The target is an acetyltransferase of the GNAT family from Oscillospiraceae.

Target sequence: MDTVGIIPAQEKYIKAYWVTLGRVAQERKYLRITHAFPLEETMEFIREGIKNNYPYFFIKSEDAIVGWCDIRPLSKESTVGCLGIGLLKDYRGQGIGAKAIAVALNKAREQGFTLIQLEVLATNERAIRLYRSAGFLFAEQSPHLIEIYTMQLQLS

Starting binder: SYSLTVKVKNPKVRSLIFWVILRFFEAIFGFDNPVPDEEEELELLEILKERILAVAERNDDSDVEVEIEEE

The predicted pose of the binder on its target:
Amino acid sequence: MDTVGIIPAQEKYIKAYWVTLGRVAQERKYLRITHAFPLEETMEFIREGIKNNYPYFFIKSEDAIVGWCDIRPLSKESTVGCLGIGLLKDYRGQGIGAKAIAVALNKAREQGFTLIQLEVLATNERAIRLYRSAGFLFAEQSPHLIEIYTMQLQLS
Amino acid sequence: SYSLTVKVKNPKVRSLIFWVILRFFEAIFGFDNPVPDEEEELELLEILKERILAVAERNDDSDVEVEIEEE
Repeated sequence: MDTVGIIPAQEKYIKAYWVTLGRVAQERKYLRITHAFPLEETMEFIREGIKNNYPYFFIKSEDAIVGWCDIRPLSKESTVGCLGIGLLKDYRGQGIGAKAIAVALNKAREQGFTLIQLEVLATNERAIRLYRSAGFLFAEQSPHLIEIYTMQLQLS
Repeated sequence: SYSLTVKVKNPKVRSLIFWVILRFFEAIFGFDNPVPDEEEELELLEILKERILAVAERNDDSDVEVEIEEE
């Protein structure tokens, strides 16, 4: 595996991000929301992050985008952010996710975020271990039959 | 298997719904998560539908439609 880089989100890579988002979605053959991520809306989402200088990062291997990590404030002017991350299957289990999270969290600290939150399905043991290793703690549990955990990290 | 279809006209509400869907998707599909069975899939889509409709309600958008269909 050649060098993997964590780069700021950039206009020229948005379409490659969109393709990879679709590929991660297709790993789940049974969910028919794979077209819930139209190109135009995906471009708007990333462009907003770039415009506002949010901690938006792509994970790049050679000429391909293979994952992403982004932090977006819950609302305009909020110091509370919501973290999202995705990674193609072949790139998991190699410390790449941890590296991307660290880069995003460092930028979030610089920008004055005070708390970072995320959600994770209770059965996703690998993701939970990753988030715990990055310092996230459980905050609350979902009341649904399928448990979706909220995890959070205090930055200040 | 099931599918979820969203119809939304207001661009601001559409952007918020996109974000909700993306975060929900990331929660499910991250890092070798086991594939849900059909019953679990339906429950997950019902949760997502609830979240999408909550966005519509908070933004007073009565034009948002969400449907879950069995294939």

Structures and outcomes alike are computed here, not measured, so experiments could tell a different story.

Q: Does leucine in place of Phe31, in the loop after the binder's first helix, leave predicted binding unchanged?

A: No, predicted binding goes up, and the substitution is carried forward. Phe31 lies against the target's Ile85, Leu87, Arg92, Arg126, Ala127 and Leu130. Leu31 keeps the greasy part of that surface, adds Tyr131, and trades side-chain packing on the two arginines for a hydrogen bond from its own backbone to Arg92. A plausible reason is that a smaller, purely aliphatic side chain suits this mostly hydrophobic patch better than a bulky ring. Nearby, the binder's Arg23 also gains a hydrogen bond to the backbone of the target's Cys82.

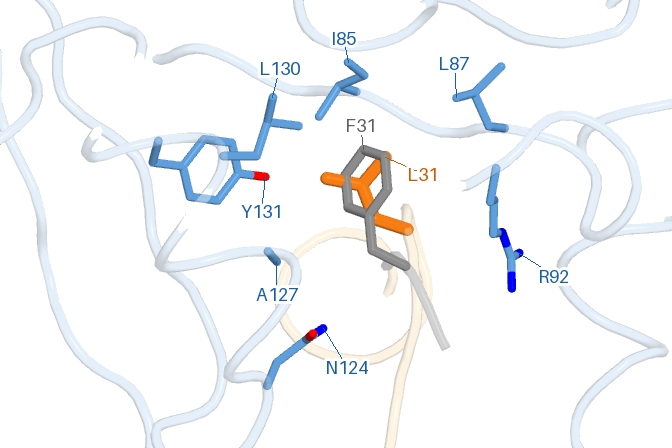
Leucine in place of the binder's Phe31, near the target's Ile85, Leu87, Ala127, Leu130 and Tyr131; the old side chain is gray, the new one orange and the target's residues blue. Here and below, any dashes link polar atoms that lie close in one sampled model; the description keeps to bonds found in a majority of the models.

Q: Relative to the current lead, would tyrosine in place of Phe29, near the end of helix 1, be expected to raise or lower binding to the target?

A: Neither; binding is predicted to stay about the same, and the current lead keeps Phe29. The aromatic ring rests on the target's Arg28 and Leu31 before the substitution and after it. Tyrosine is essentially phenylalanine with a hydroxyl group added, and that hydroxyl makes no listed hydrogen bond to the target. With the ring's neighbors unchanged, a flat result is unsurprising.

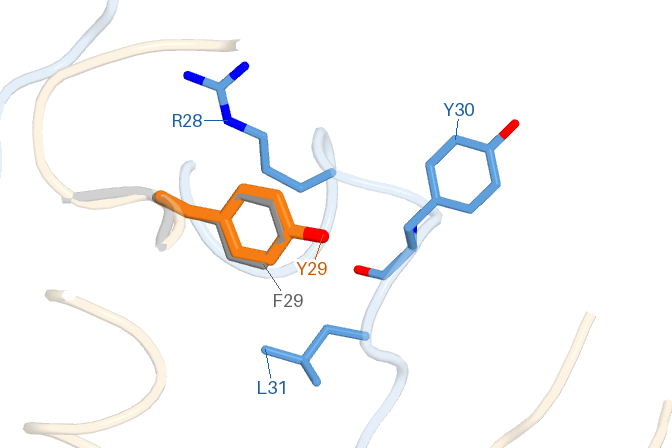
Tyrosine in place of the binder's Phe29, beside the target's Arg28, Tyr30 and Leu31.

Q: Give me a call on glutamine in place of Leu4, in the binder's first strand: keep, cut, or indifferent?

A: Indifferent; predicted binding is flat, and the current lead stays as it is. Leu4 pairs backbone to backbone with the target's Arg32 and Thr34. In the model with Gln4, both of those hydrogen bonds disappear and only a faint touch on Arg32 remains. Thr5 next door loses its hydrogen bond to Thr34 as well. The contacts alone don't explain why this costs nothing, though the strand's edge may simply contribute little.

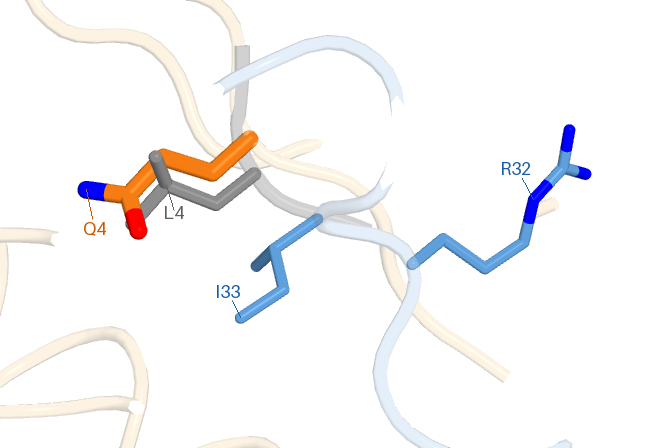
Glutamine in place of the binder's Leu4, facing the target's Arg32 and Ile33.

Q: In which direction do two substitutions made together, isoleucine in place of Leu4 and glutamine in place of Glu40 in helix 2, push predicted binding?

A: Nowhere; it is expected to stay put, so neither substitution is carried forward. Ile4 preserves the backbone pairing with the target's Arg32 and Thr34 and adds packing on Ile33. Glu40 has no steady partner on the target, and Gln40 only grazes Leu121 and Glu147. Swapping one aliphatic residue for another in the strand, and removing a charge that had no partner, are both mild changes, which fits the flat outcome.

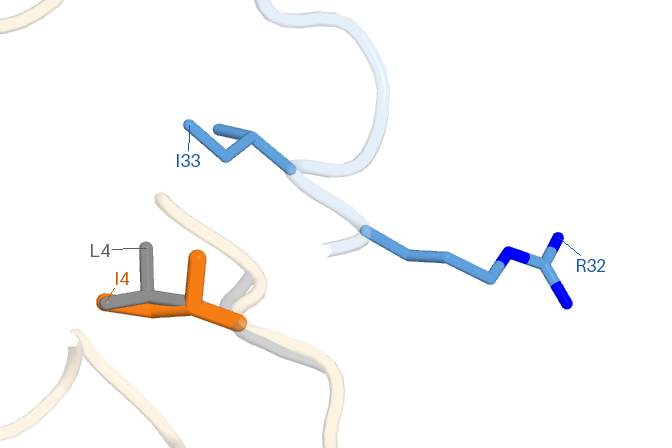
Isoleucine in place of the binder's Leu4, near the target's Arg32 and Ile33.

Q: Does phenylalanine in place of Ile28, close to the end of helix 1, leave predicted binding unchanged?

A: No, predicted binding goes down, and Ile28 stays. Ile28 packs against the target's Leu31 and Leu121. Phe28 holds on to Leu121 but gives up Leu31 for Ile148. Elsewhere, the binder's Arg23 loses its hydrogen bond to the backbone of Cys82 and its packing on Gly84. The likely trouble is size: a large ring replaces a compact side chain, and new contacts from helix 2 don't make up for it.

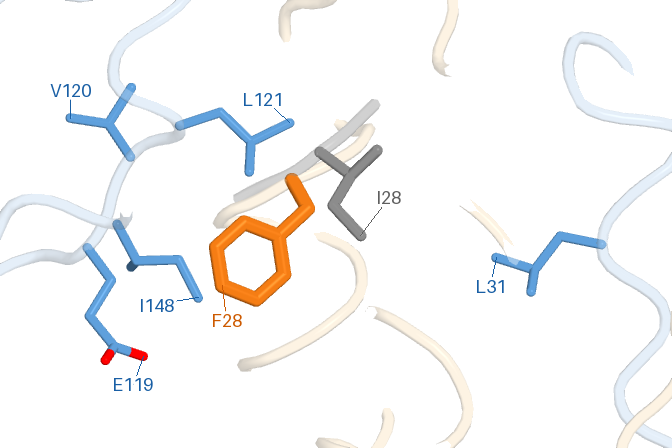
Phenylalanine in place of the binder's Ile28, with the target's Leu31, Glu119, Val120, Leu121 and Ile148.

Q: Relative to the current lead, would tyrosine in place of Phe29 together with aspartate in place of Asn33, in the loop just beyond, be expected to raise or lower binding to the target?

A: Raise it, most likely, and both substitutions join the current lead. Tyr29 again sits on the target's Arg28 and Leu31, just as Phe29 did. Asn33 only brushes Leu121 and Asn124, whereas Asp33 forms salt bridges with Arg28 and Arg92, despite having the like-charged Glu27 close by. Tyrosine alone was predicted to be neutral on this same background, so the new negative charge between two arginines is the likelier source of the gain. Aspartate was not tried by itself, however, so a joint effect remains possible.

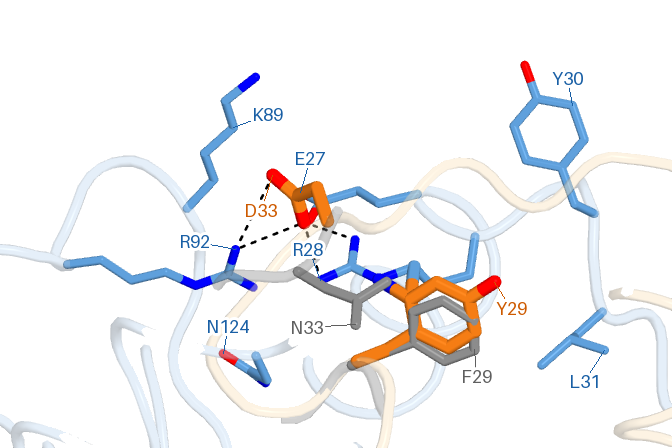
Tyrosine in place of the binder's Phe29 and aspartate in place of its Asn33, near the target's Glu27, Arg28, Leu31 and Arg92.

Q: Give me a call on tryptophan in place of Asp33, in that same loop: keep, cut, or indifferent?

A: Cut; predicted binding worsens, and Asp33 remains in the current lead. The salt bridges from Asp33 to the target's Arg28 and Arg92 vanish. Trp33 packs on Arg28 and Asn124 instead, and neighboring Asp32 picks up a salt bridge with Arg92. That is apparently not enough. The simplest inference is that this spot beside two arginines favors a negative charge over a large, uncharged ring.

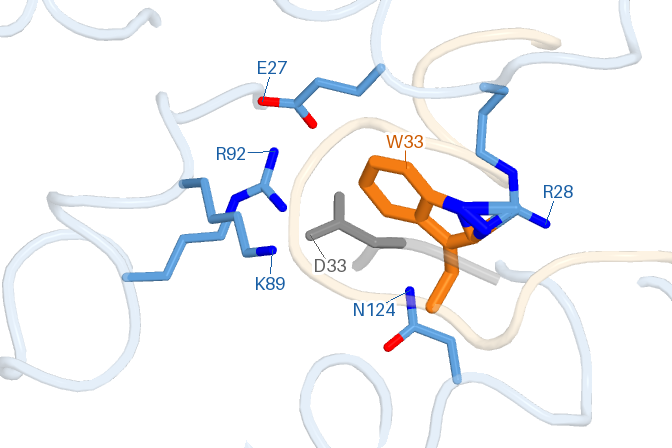
Tryptophan in place of the binder's Asp33, near the target's Arg28, Arg92 and Asn124.

Q: In which direction does valine in place of Ile28, in helix 1, push predicted binding?

A: Downward, so Ile28 stays. The direct contacts hardly differ: both side chains lightly touch the target's Leu31, Leu121 and Asn124. Those contacts don't account for the loss by themselves. Valine is smaller than isoleucine, though, and the larger phenylalanine was also predicted to hurt here, so the position may need something close to isoleucine's size.

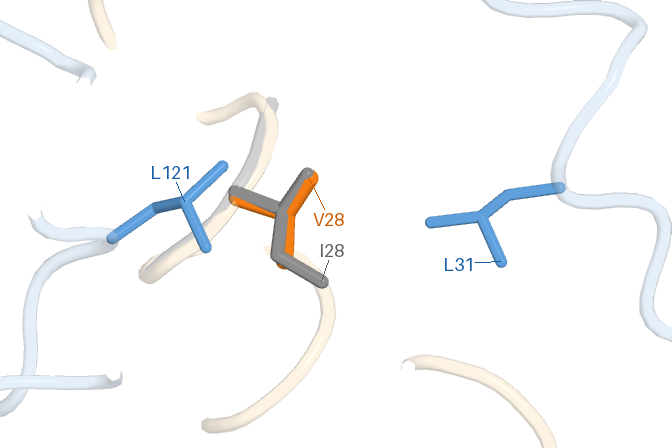
Valine in place of the binder's Ile28, beside the target's Leu31 and Leu121.

Q: Does glutamate in place of Leu16, in helix 1, leave predicted binding unchanged?

A: Yes, it is predicted to be unchanged, and the current lead keeps Leu16. Neither the leucine nor the glutamate has a steady contact with the target. Even a switch from greasy to charged therefore has little at the interface to act on, which probably explains the result.

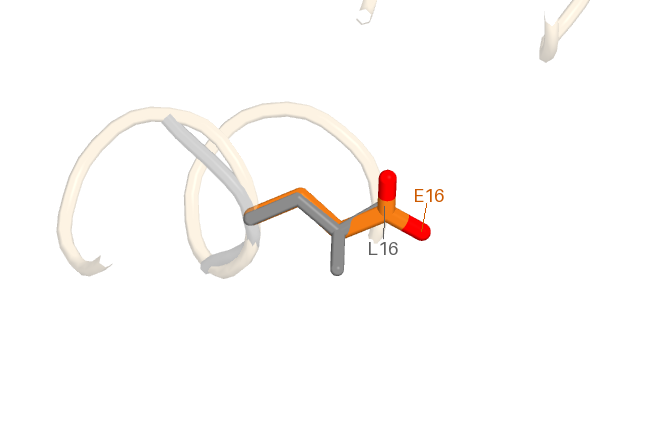
Glutamate in place of the binder's Leu16, with no target residue close enough to be drawn.

Q: Relative to the current lead, would valine in place of Glu65, in the binder's second strand, be expected to raise or lower binding to the target?

A: Neither; it would likely leave binding unchanged, and Glu65 is retained. This residue has no steady contact with the target in either form. The one listed difference is at a distance, where the binder's Thr5 no longer packs on the target's Thr34. Removing a negative charge that touches nothing on the target would be expected to matter little.

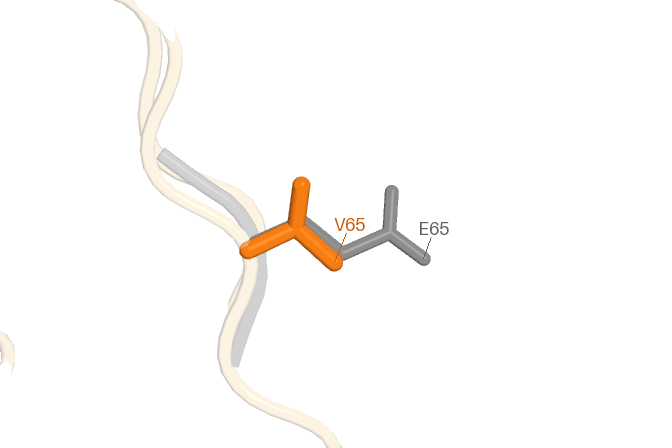
Valine in place of the binder's Glu65, with no target residue close enough to be drawn.

Q: Give me a call on threonine in place of Ser3, at the start of the first strand: keep, cut, or indifferent?

A: Indifferent; predicted binding is flat, and Ser3 stays. Both residues pack on the target's Arg32. Threonine carries the same hydroxyl group as serine plus one extra methyl, and that small addition brings no new partner on the target, which fits the lack of movement.

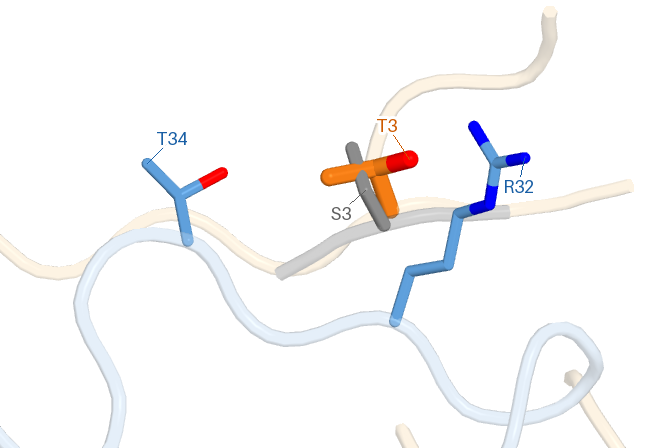
Threonine in place of the binder's Ser3, near the target's Arg32 and Thr34.

Q: In which direction does threonine in place of Ser3, combined with phenylalanine in place of Ser15 in helix 1, push predicted binding?

A: Nowhere; no change is expected, and the current lead keeps both serines. Thr3 still packs on the target's Arg32. The visible difference is at position 15, where Ser15 barely reaches Glu44 but Phe15 spreads over Glu44, Phe45 and Arg72. Extra contact doesn't bring a predicted gain here, perhaps because a greasy ring beside charged residues earns little.

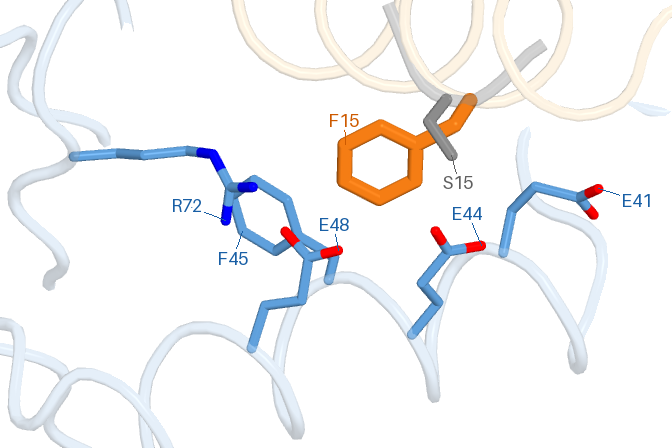
Phenylalanine in place of the binder's Ser15, near the target's Glu44, Phe45 and Arg72.

Q: Does phenylalanine in place of Glu71, the binder's last residue, leave predicted binding unchanged?

A: Yes, predicted binding is unchanged, and Glu71 stays in the current lead. Glu71 forms a salt bridge with the target's Arg32. Phe71 loses that charge pairing but still packs on the same arginine. The modelled salt bridge is evidently not decisive, perhaps because it sits at the chain's end, where a loose tail can hold a partner only weakly.

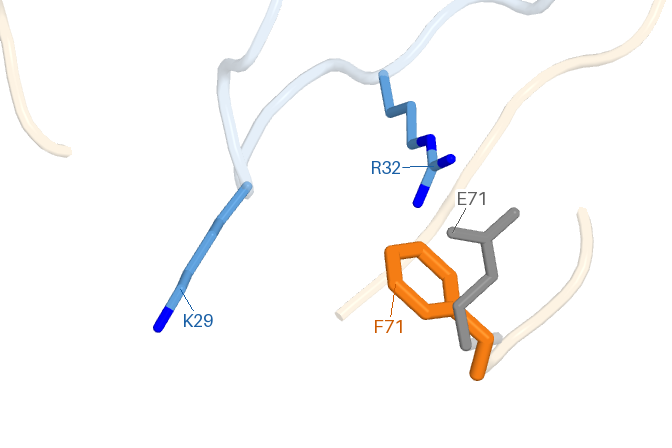
Phenylalanine in place of the binder's Glu71, beside the target's Lys29 and Arg32.

Q: Relative to the current lead, would valine in place of Trp19, in helix 1, be expected to raise or lower binding to the target?

A: Neither; binding is predicted to hold steady, and Trp19 stays. The tryptophan covers the target's Phe45, Arg72 and Leu74. The much smaller valine keeps Phe45 and Arg72 and gives up only Leu74. Most of the contact partners survive the loss of the big ring, so its bulk is probably not essential here.

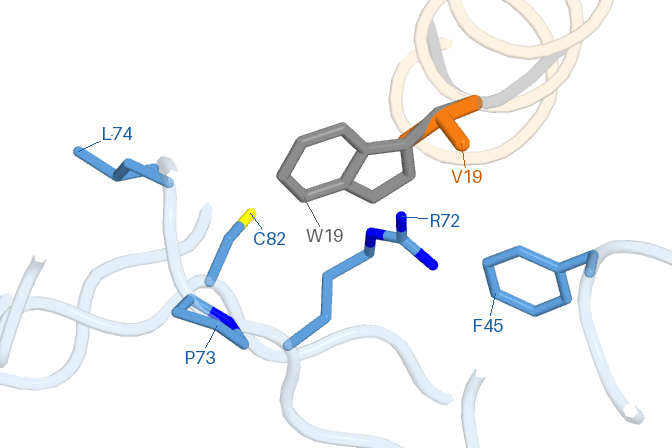
Valine in place of the binder's Trp19, near the target's Phe45, Arg72 and Leu74.

Q: Give me a call on glutamine in place of Arg23, in helix 1, together with aspartate in place of Glu41, in helix 2: keep, cut, or indifferent?

A: Cut; predicted binding worsens by a large margin, and both original residues remain. Arg23 makes a salt bridge with the target's Asp70, a hydrogen bond to the backbone of Cys82, and packing on Cys82, Leu83 and Gly84. Gln23 merely touches Cys82. Asp41, like Glu41, packs on Tyr30. The lost positive charge opposite Asp70 is the likelier culprit, but the two substitutions were not separated. Leu4's backbone pairing with Arg32 and Thr34 also disappears.

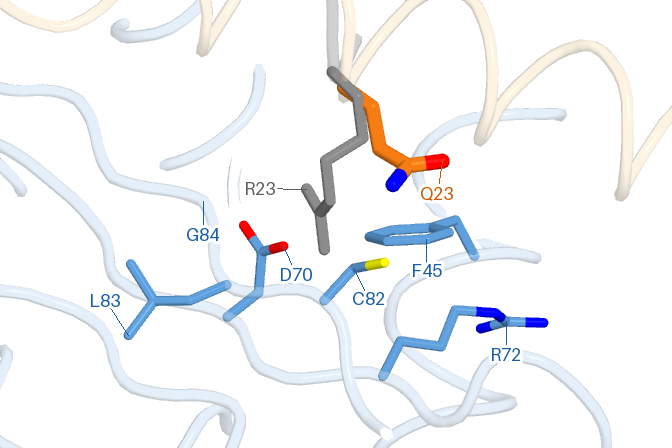
Glutamine in place of the binder's Arg23, near the target's Asp70, Cys82, Leu83 and Gly84.

Q: In which direction does phenylalanine at two helix 1 positions, in place of both Ser15 and Trp19, push predicted binding?

A: Nowhere; it is expected to stay level, and the current lead keeps Ser15 and Trp19. Phe15 gains packing on the target's Glu44, Phe45 and Arg72, while Phe19 keeps Phe45 and Arg72 but drops Leu74. One ring grows where another shrinks, over much the same surface, so a rough balance is a reasonable reading.

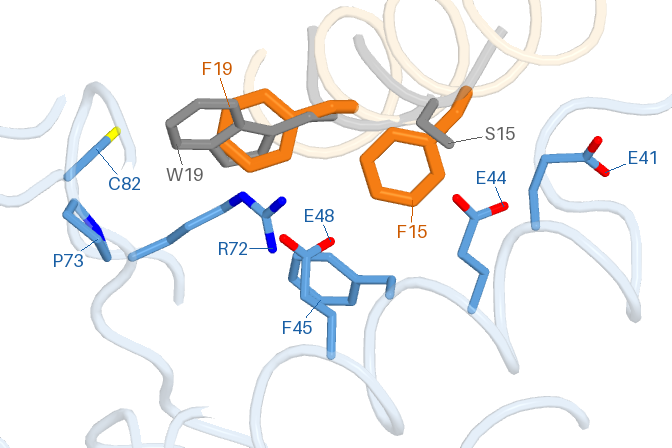
Phenylalanine in place of the binder's Ser15 and Trp19, near the target's Glu44, Phe45 and Arg72.

Q: Does tryptophan in place of Phe25, in helix 1, along with alanine in place of Gly30, in the following loop, leave predicted binding unchanged?

A: No, predicted binding goes down, and neither substitution is carried forward. Trp25 keeps Phe25's packing on the target's Val24, Ala25 and Phe37 and adds Arg28. Gly30 pairs backbone to backbone with Leu87; Ala30 bonds through its backbone to Asn124 instead. Arg23 also loses its hydrogen bond to the backbone of Cys82. Added bulk at either position could be disruptive, but the pair doesn't show which one matters.

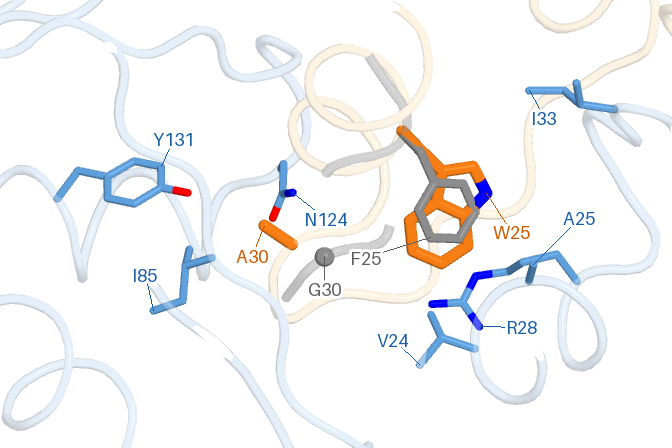
Tryptophan in place of the binder's Phe25 and alanine in place of its Gly30, near the target's Val24, Ala25, Arg28 and Asn124.

Q: Relative to the current lead, would asparagine in place of Asp32, in the loop, and histidine in place of Arg51, in helix 2, be expected to raise or lower binding to the target?

A: Lower it, most likely, and by a large margin; the current lead keeps Asp32 and Arg51. Asn32 still packs on the target's Asn124 and gains a backbone hydrogen bond to Arg92. His51 has no steady contact, whereas Arg51 makes a salt bridge with Glu119. Neighboring Asp33 also loses its salt bridge with Arg92. Weakened charge pairing is a sensible explanation, though the blame can't be divided between the two substitutions.

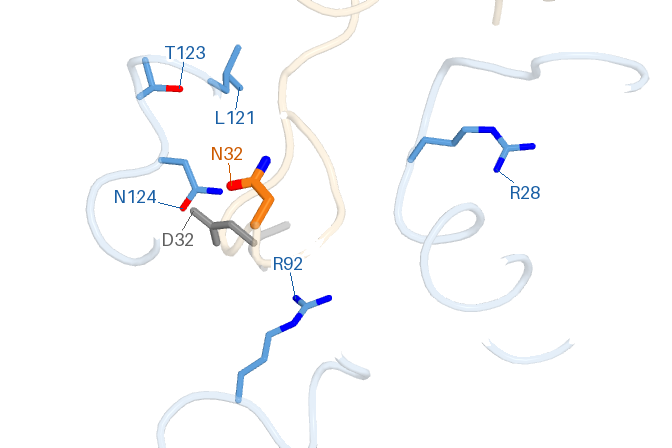
Asparagine in place of the binder's Asp32, near the target's Arg28, Arg92 and Asn124.

Q: Give me a call on phenylalanine in place of Leu22 plus alanine in place of Phe24, both in helix 1: keep, cut, or indifferent?

A: Cut; predicted binding falls by a large margin, and Leu22 and Phe24 stay. Phe22 retains the target's Leu21, Phe37 and Phe45 and adds Trp68. Phe24 packs on Ile148, but Ala24 has no steady contact there. Losing a large greasy side chain may be part of the problem, yet the bulkier residue at 22 could also contribute. The strand's backbone pairing with Arg32 and Thr34 is lost too.

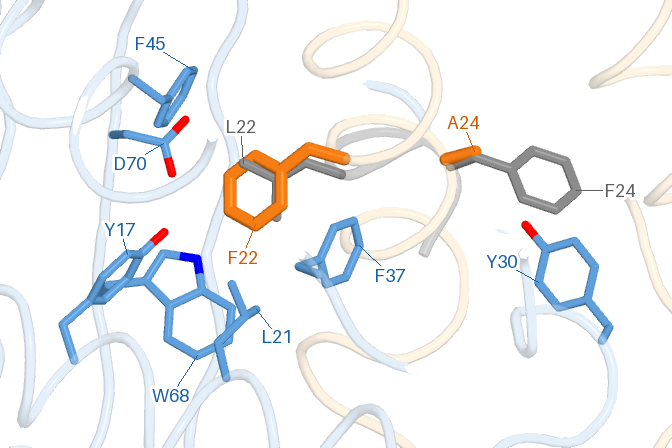
Phenylalanine in place of the binder's Leu22 and alanine in place of its Phe24, near the target's Leu21, Phe37, Phe45 and Trp68.

The overall best is therefore the lead with Leu31, Tyr29 and Asp33, which is predicted to bind better than the starting design.

Final binder: SYSLTVKVKNPKVRSLIFWVILRFFEAIYGLDDPVPDEEEELELLEILKERILAVAERNDDSDVEVEIEEE

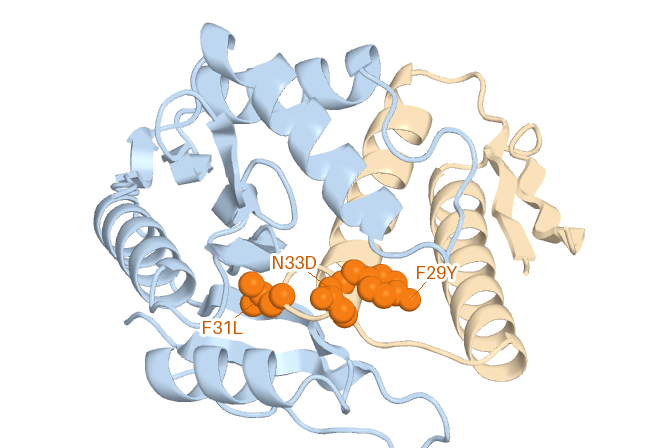
The whole final complex, with the target pale blue, the binder pale orange, and the side chains that differ from the start, at positions 29, 31 and 33, as orange spheres.

What does this target want from a binder? The predictions favor a helix followed by a short loop, with different chemistry at each part. At position 31, a medium-sized aliphatic side chain is favored over phenylalanine against the target's Ile85, Leu87, Ala127 and Tyr131. At position 33, a negative charge suits the neighborhood of Arg28 and Arg92, and tryptophan is best avoided. Position 28 favors isoleucine: both the smaller valine and the larger phenylalanine are predicted to weaken binding.

Other advice carries more doubt, because substitutions came in pairs. Keeping Arg23 opposite the target's Asp70 looks wise, as does keeping Asp32 and Arg51 near Asn124 and Glu119. The pairs involving Leu22 with Phe24, and Phe25 with Gly30, also argue for leaving that greasy helix face and the glycine alone until each position is tested singly.

Several positions look forgiving. Tyrosine or phenylalanine serves at 29, and position 19 accepts valine alone, or phenylalanine alongside Phe15. Positions 3, 4, 15, 16, 65 and 71 also tolerate the changes tried, some of them only in combination. Contacts there can appear or vanish with little predicted effect, so more contact is not automatically better. The predictions favor spending design effort on the loop's fit and charge, and protecting the charged and greasy residues of helix 1.